The target is a lipocalin-like domain-containing protein from Xanthocytophaga. Its site combines a helical stretch rich in aromatic and aliphatic side chains with neighboring strands and loops that carry several charged residues.

Target sequence: MKKNFYLFTLFVYVTFSSFKSDTTEQYLIRKWKFDAEATKKTIEKSFEAGSDPEADKFVKGMIDYFLNRLTGSTTEYQQGGILLTTLVDDQATKTIKGSWRIDKNTNELVLIENSTKKREERVKILSISNTRLELGIDGITKKGPLSIIYIATE

The binder is a nanobody (VHH), starting from this sequence: QVQLVESGGGLVQAGGSLRLSCAVSGRTSDIIALGWFRQAPGKEREFVAGILVSNGSTYVADSAKGRFTISRDNAKNSVYLQMDSLKPEDTALYYCAAKDLFPRRLTFSPDDVDYWGQGTQVTVSS

Residues are numbered sequentially along each chain, without an antibody numbering scheme. All structures and binding effects here are computed estimates that only experiments could confirm.

In the starting model, CDR1 and CDR2 lie along the target's helical stretch, around Phe58, Met62 and Tyr65. CDR3 reaches target Phe66 and Leu70 and extends to the strands and loops, where it forms salt bridges. Each variant is built on and compared with the parent sequence, meaning the best design so far.

Gly50→Asp + Tyr59→Phe gives a poorer predicted binder and is not kept. In CDR2, Tyr59 hydrogen-bonds to target Asp52 and rests against Glu54, Ala55 and Phe58, whereas phenylalanine keeps only the last two contacts. The new Asp50 presses a carboxylate against target Phe58. Placing a charge on that nonpolar ring may be costly, though its effect cannot be separated from the lost hydrogen bond.

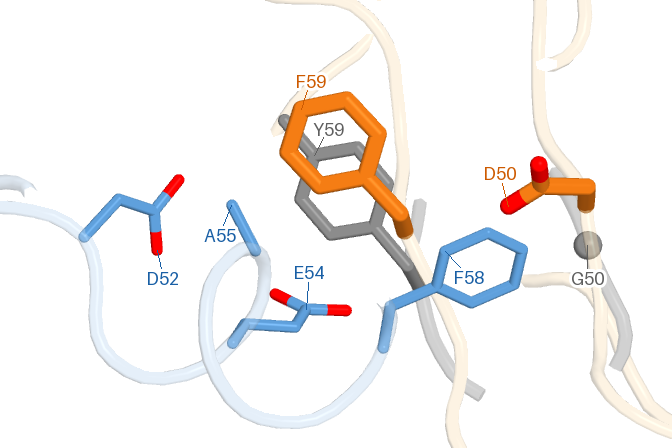
Gly50→Asp + Tyr59→Phe beside target Asp52, Glu54, Ala55 and Phe58, with old side chains gray, new ones orange and target residues blue. In every panel, a dashed line is a polar contact in that particular model; the text counts only contacts that most of the models share.

Tyr59→Lys + Lys99→His is computed to be unfavorable, so the parent sequence stands. Lys59 still reaches target Ala55 and Phe58, but despite its positive charge it pairs with neither Asp52 nor Glu54. In CDR3, His99 only grazes target Met62, which the longer lysine lay against. Thinner packing at both positions is a plausible cause.

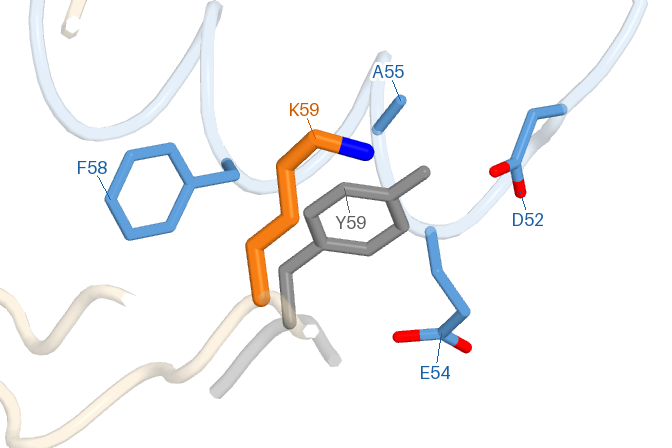
Tyr59→Lys with target Asp52, Glu54, Ala55 and Phe58.

The variant Ser54→Val + Asp100→Thr is a poorer predicted binder and is set aside. Position 54 in CDR2 leans on target Tyr65 with either side chain, so valine gains no new partner. The clearer difference is in CDR3, where Asp100 forms a salt bridge with target Lys117 and neutral threonine hardly reaches it. The missing charge pair is the likelier explanation.

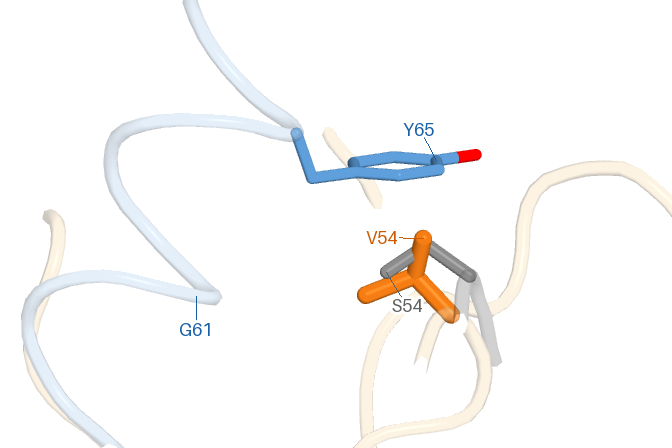
Ser54→Val near target Gly61 and Tyr65.

For Leu101→Val + Phe102→Arg, both in CDR3, the computed effect is unfavorable, and neither is kept. Leu101 spans target Phe66, Arg69, Leu70 and Leu87, while the shorter valine retains only Phe66. Arg102 gives up the ring's contacts with target Thr85, Ile96 and Glu113 and brings a positive charge near target Arg119, whose salbridge with binder Asp114 disappears. Lost packing and repulsion probably outweigh the gains elsewhere, which include a salt bridge from binder Asp30 to target Lys117.

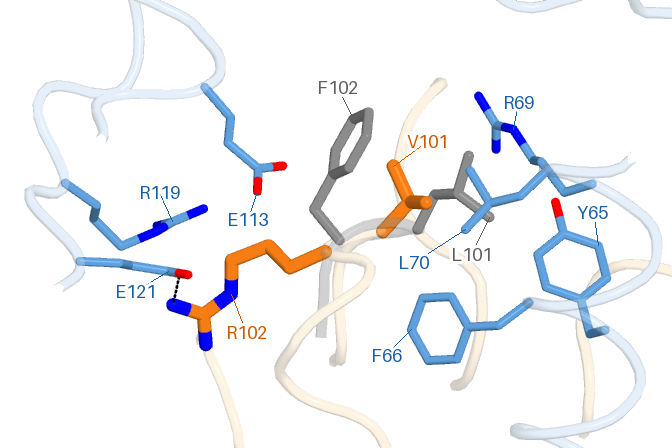
Leu101→Val + Phe102→Arg among target Phe66, Arg69, Leu70, Glu113 and Arg119.

Tyr59→Phe + Asp114→Val leaves predicted binding about the same, and the parent sequence is retained. Phe59 loses the hydrogen bond to target Asp52 but here stays against Glu54, Ala55 and Phe58. In CDR3, Val114 exchanges a salt bridge with target Arg119 for contact with Lys117, while binder Arg104 gains contact with target Phe66 and a hydrogen bond to Tyr150. Either the lost polar interactions matter little or these gains offset them.

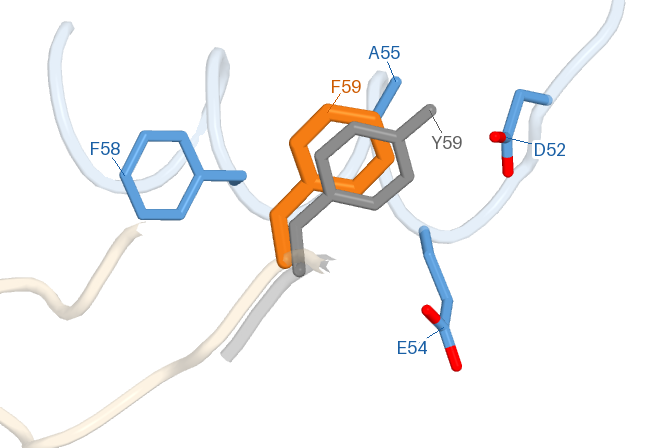
Tyr59→Phe against target Asp52, Glu54, Ala55 and Phe58.

With Tyr59→Gly + Leu106→Ile, the nanobody is a poorer predicted binder, and the pair is dropped. Glycine has no side chain to cover the target helix and only brushes Glu54 and Phe58. In CDR3, Ile106 keeps target Leu146 and trades Ile63 for Phe66. Removing the ring at 59 looks like the greater loss, although binder Asp30 also loses its salt bridge with target Arg69.

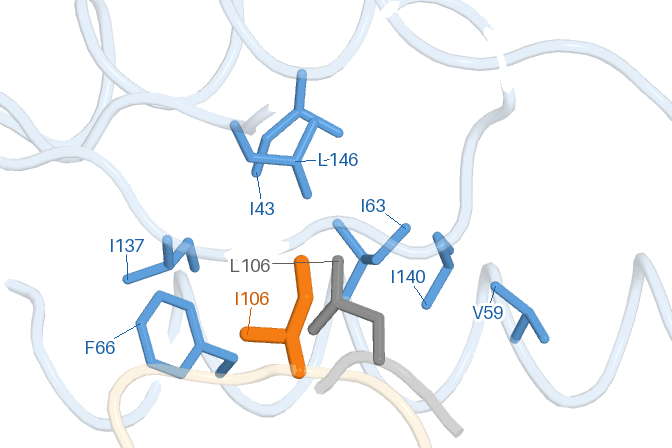
Leu106→Ile among target residues including Ile63, Phe66, Ile140 and Leu146.

Asp30→Ser + Ile51→Ser is computed to be unfavorable and is not carried forward. Asp30 in CDR1 pairs with both Arg69 and Lys94 of the target, and the small, uncharged serine holds no lasting contact. Position 51 in CDR2 only skims target Phe58 in either form. The lost salt bridges offer one explanation, but removing isoleucine could also weaken the nanobody's own packing.

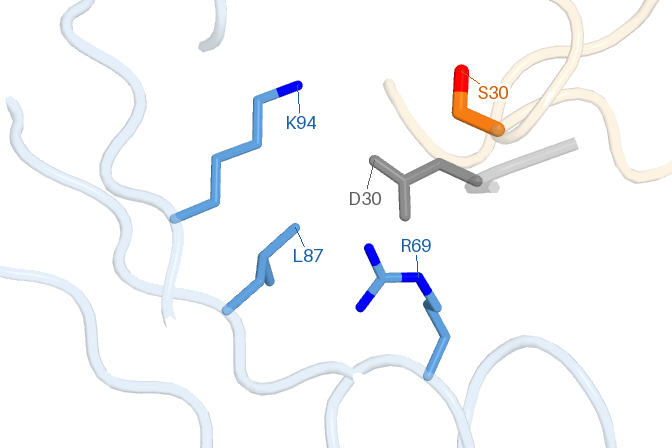
Asp30→Ser facing target Arg69, Leu87 and Lys94.

Leu52→Trp + Ser57→Leu, both in CDR2, yields a poorer predicted binder, leaving the parent sequence in place. Trp52 hydrogen-bonds to the backbone of target Phe58 but loses contact with Gly61, and Leu57 settles against target Lys57. The nanobody shifts on the target, and binder Asp30 loses its salt bridge to target Arg69, Tyr59 its hydrogen bond to target Asp52, and Lys99 its contact with target Met62. The indole may be too bulky to sit against the helix without displacing its neighbors.

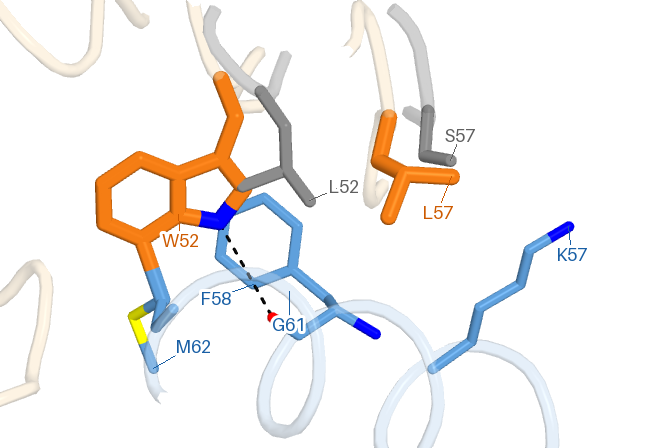
Leu52→Trp + Ser57→Leu along target Lys57, Phe58, Gly61 and Met62.

Asp30→Tyr + Phe102→Leu is computed to be roughly neutral and is not adopted. Tyr30 replaces the salt bridges with packing against target Arg69, Leu87 and Lys94, and the backbone of binder Ser29 gains a hydrogen bond to that arginine. Leu102 keeps only target Ile96. Position 30 may not need a charge if a large side chain covers the same patch, though a gain at one position could be masking a loss at the other.

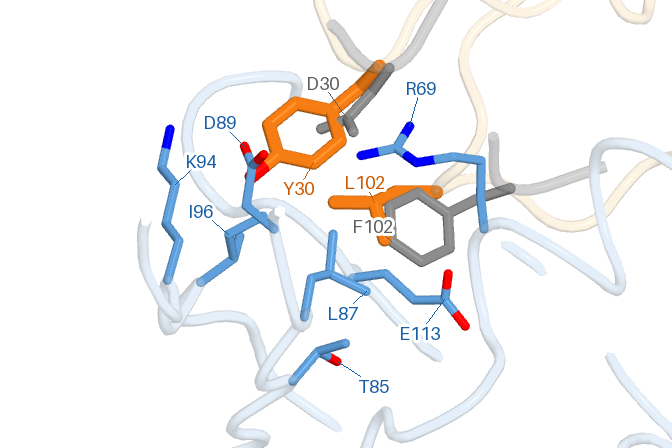
Asp30→Tyr + Phe102→Leu with target Arg69, Thr85, Leu87, Lys94, Ile96 and Glu113.

Leu101→Tyr + Arg104→Phe makes no clear difference to predicted binding, so the parent sequence stays. Tyr101 keeps target Arg69 and Leu70 and picks up Tyr65, but leaves Phe66 and Leu87. Further along CDR3, Phe104 gives up a salt bridge with target Glu121 and enters a hydrophobic cluster of target Leu111, Val123, Leu135, Ile137 and Ile148. Those surroundings suit a phenyl ring, so the two replacements may cancel.

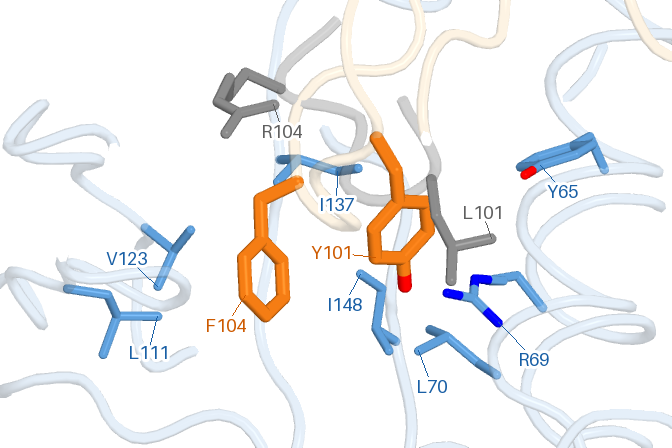
Leu101→Tyr + Arg104→Phe with target Tyr65, Arg69, Leu70, Leu111, Val123, Ile137 and Ile148.

The variant Ser29→Gly + Ile51→Leu is predicted to bind about as well as the parent sequence, which is retained. Ser29 in CDR1 and Ile51 in CDR2 make only glancing contact with the target, as do their replacements. A neutral result fits these peripheral positions, even though binder Leu106 loses touch with target Leu146.

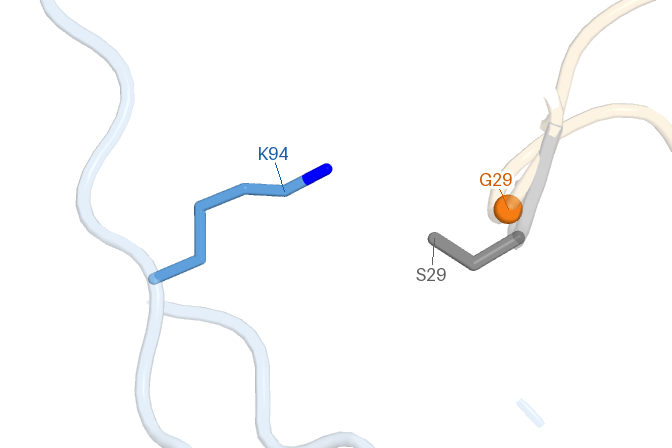
Ser29→Gly near target Lys94.

After Phe102→Trp + Asp114→Tyr, computed binding is essentially unchanged, and neither replacement is kept. Trp102 still lies against target Thr85 and Glu113 but loses Ile96. Tyr114 forgoes the salt bridge and rests against target Lys117 and Arg119. Aromatic rings can pack well along such long, positive side chains, which may compensate for the missing charge.

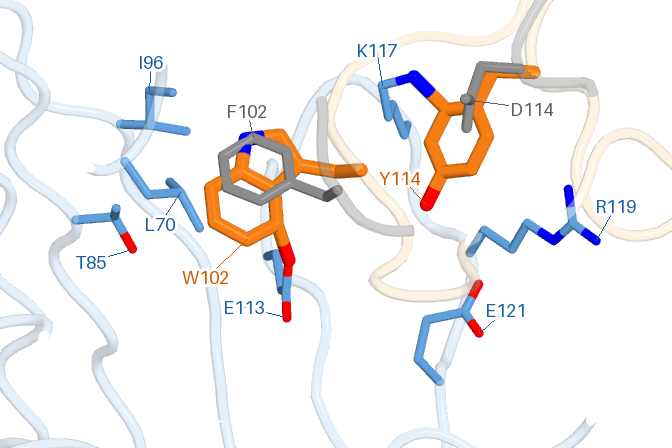
Phe102→Trp + Asp114→Tyr beside target Thr85, Ile96, Glu113, Lys117 and Arg119.

Arg104→Phe + Thr107→Arg is a better predicted binder and becomes the parent sequence. Phe104 trades the salt bridge with target Glu121 for nonpolar contact with Phe66 and Ile137, and Arg107 lies against target Ile140 as threonine did. Nearby CDR3 residues also gain contacts: Asp100 packs against target Lys117, the Phe102 backbone hydrogen-bonds to that lysine, and Pro103 meets target Glu121. Hydrophobic packing and a better-seated loop may explain the gain. Phe104 brought no net benefit alongside Tyr101, however, so the credit belongs to the pair.

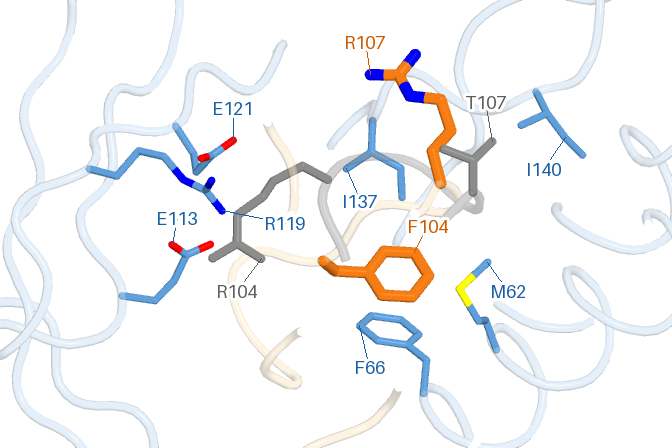
Arg104→Phe + Thr107→Arg among target Met62, Phe66, Glu121, Ile137 and Ile140.

Leu52→Phe + Thr58→Ile is computed to be strongly unfavorable and is discarded. Phe52 keeps leucine's contacts with target Phe58 and Gly61 and adds Met62 and Tyr65. Binder position 58, also in CDR2, remains at the fringe of the interface. The contacts do not explain so large a decline. Crowding by a ring at 52 would fit the tryptophan variant too, but neither replacement is tested alone.

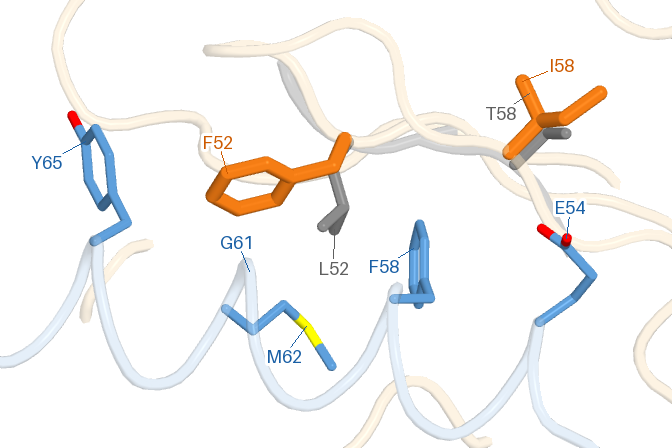
Leu52→Phe + Thr58→Ile along target Glu54, Phe58, Gly61, Met62 and Tyr65.

Asp30→Asn + Phe102→Asn produces a poorer predicted binder, and the parent sequence stands. Asn30 offers a hydrogen bond to target Arg69 in place of salt bridges with Arg69 and Lys94. In the parent sequence, Phe102 covers target Leu70, Thr85, Leu87, Ile96 and Glu113, and its backbone bonds to target Lys117. Asn102 exchanges all this for a hydrogen bond to target Glu121, and binder Phe104 moves off target Phe66. The small amides seem inadequate substitutes for charge pairing and broad nonpolar contact.

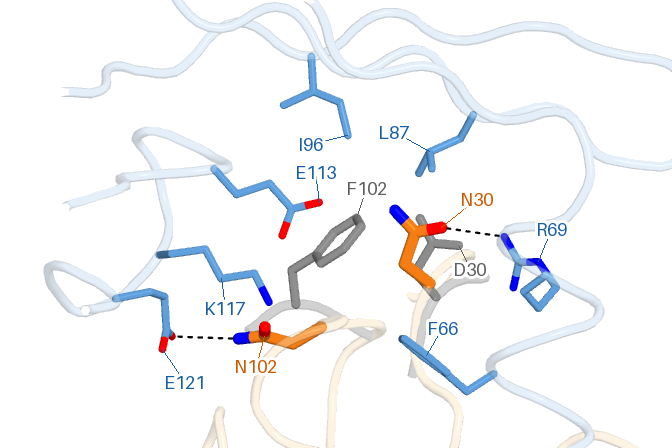
Asp30→Asn + Phe102→Asn with target Arg69, Leu87, Ile96, Glu113, Lys117 and Glu121.

Leu34→Phe + Ser57→Ile is computed to be favorable, and both replacements are kept. Where serine scarcely reached target Lys57 and Phe58, Ile57 fits against both, plausibly extending CDR2's nonpolar cover of the helix. Position 34 in CDR1 has no persistent target contact before or after. Any contribution from it is probably indirect, perhaps through support of the loops, and cannot be separated from that of Ile57.

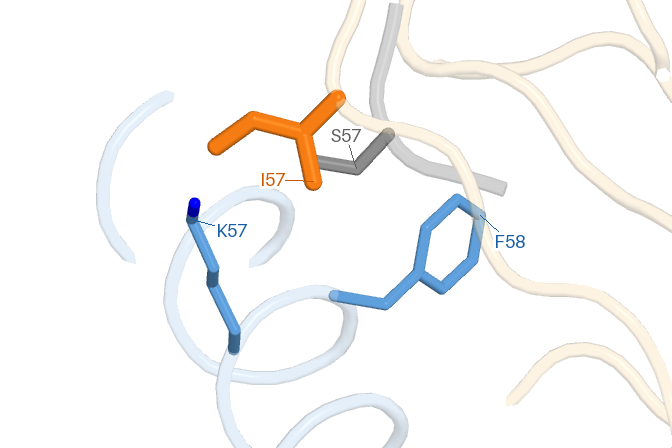
Ser57→Ile next to target Lys57 and Phe58.

The best design overall carries Leu34→Phe + Ser57→Ile + Arg104→Phe + Thr107→Arg. It is a far better predicted binder than the starting nanobody, with moderate confidence in its modelled interface.

Final sequence: QVQLVESGGGLVQAGGSLRLSCAVSGRTSDIIAFGWFRQAPGKEREFVAGILVSNGITYVADSAKGRFTISRDNAKNSVYLQMDSLKPEDTALYYCAAKDLFPFRLRFSPDDVDYWGQGTQVTVSS

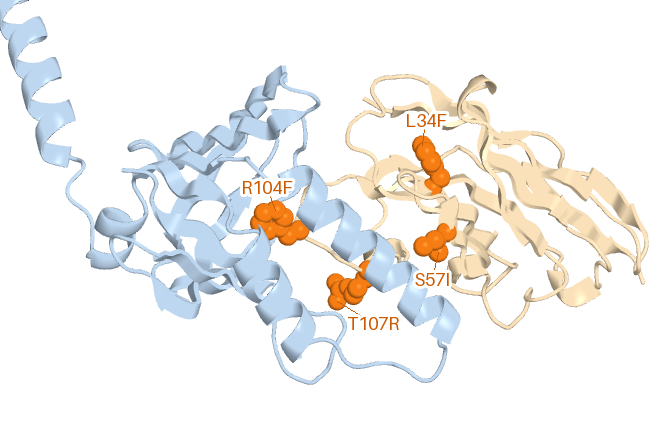
The whole final complex, with the target pale blue, the binder pale orange and the side chains that differ from the start as orange spheres.

Against this target, the predictions favor nonpolar coverage of the helix and adjacent strands, bordered by complementary charges. Because replacements always come in pairs, each single-position preference is an inference. In CDR2, the favored pattern is leucine at 52, isoleucine at 57 (accompanied by Phe34 in CDR1) and an aromatic ring at 59, all three meeting target Phe58. In CDR3, it is Leu101 against target Phe66 and Leu70, a sizable hydrophobic residue at 102 over the strands, and Leu106 against target Ile63 and Leu146. Binder Phe104 against target Phe66 and Ile137, paired with binder Arg107 on target Ile140, completes that surface.

At the edges, the predictions favor keeping binder Asp100 opposite target Lys117, and either aspartate or a broad tyrosine at binder position 30 opposite target Arg69 and Lys94. The charge at binder position 114 appears replaceable. The binder replacements to avoid, judging by the variants with poorer predicted binding, are aromatic bulk at 52, loss of the ring at 59, a shorter side chain at 101, a small polar or positive residue at 102, and small neutral residues in place of the aspartates at 30 and 100.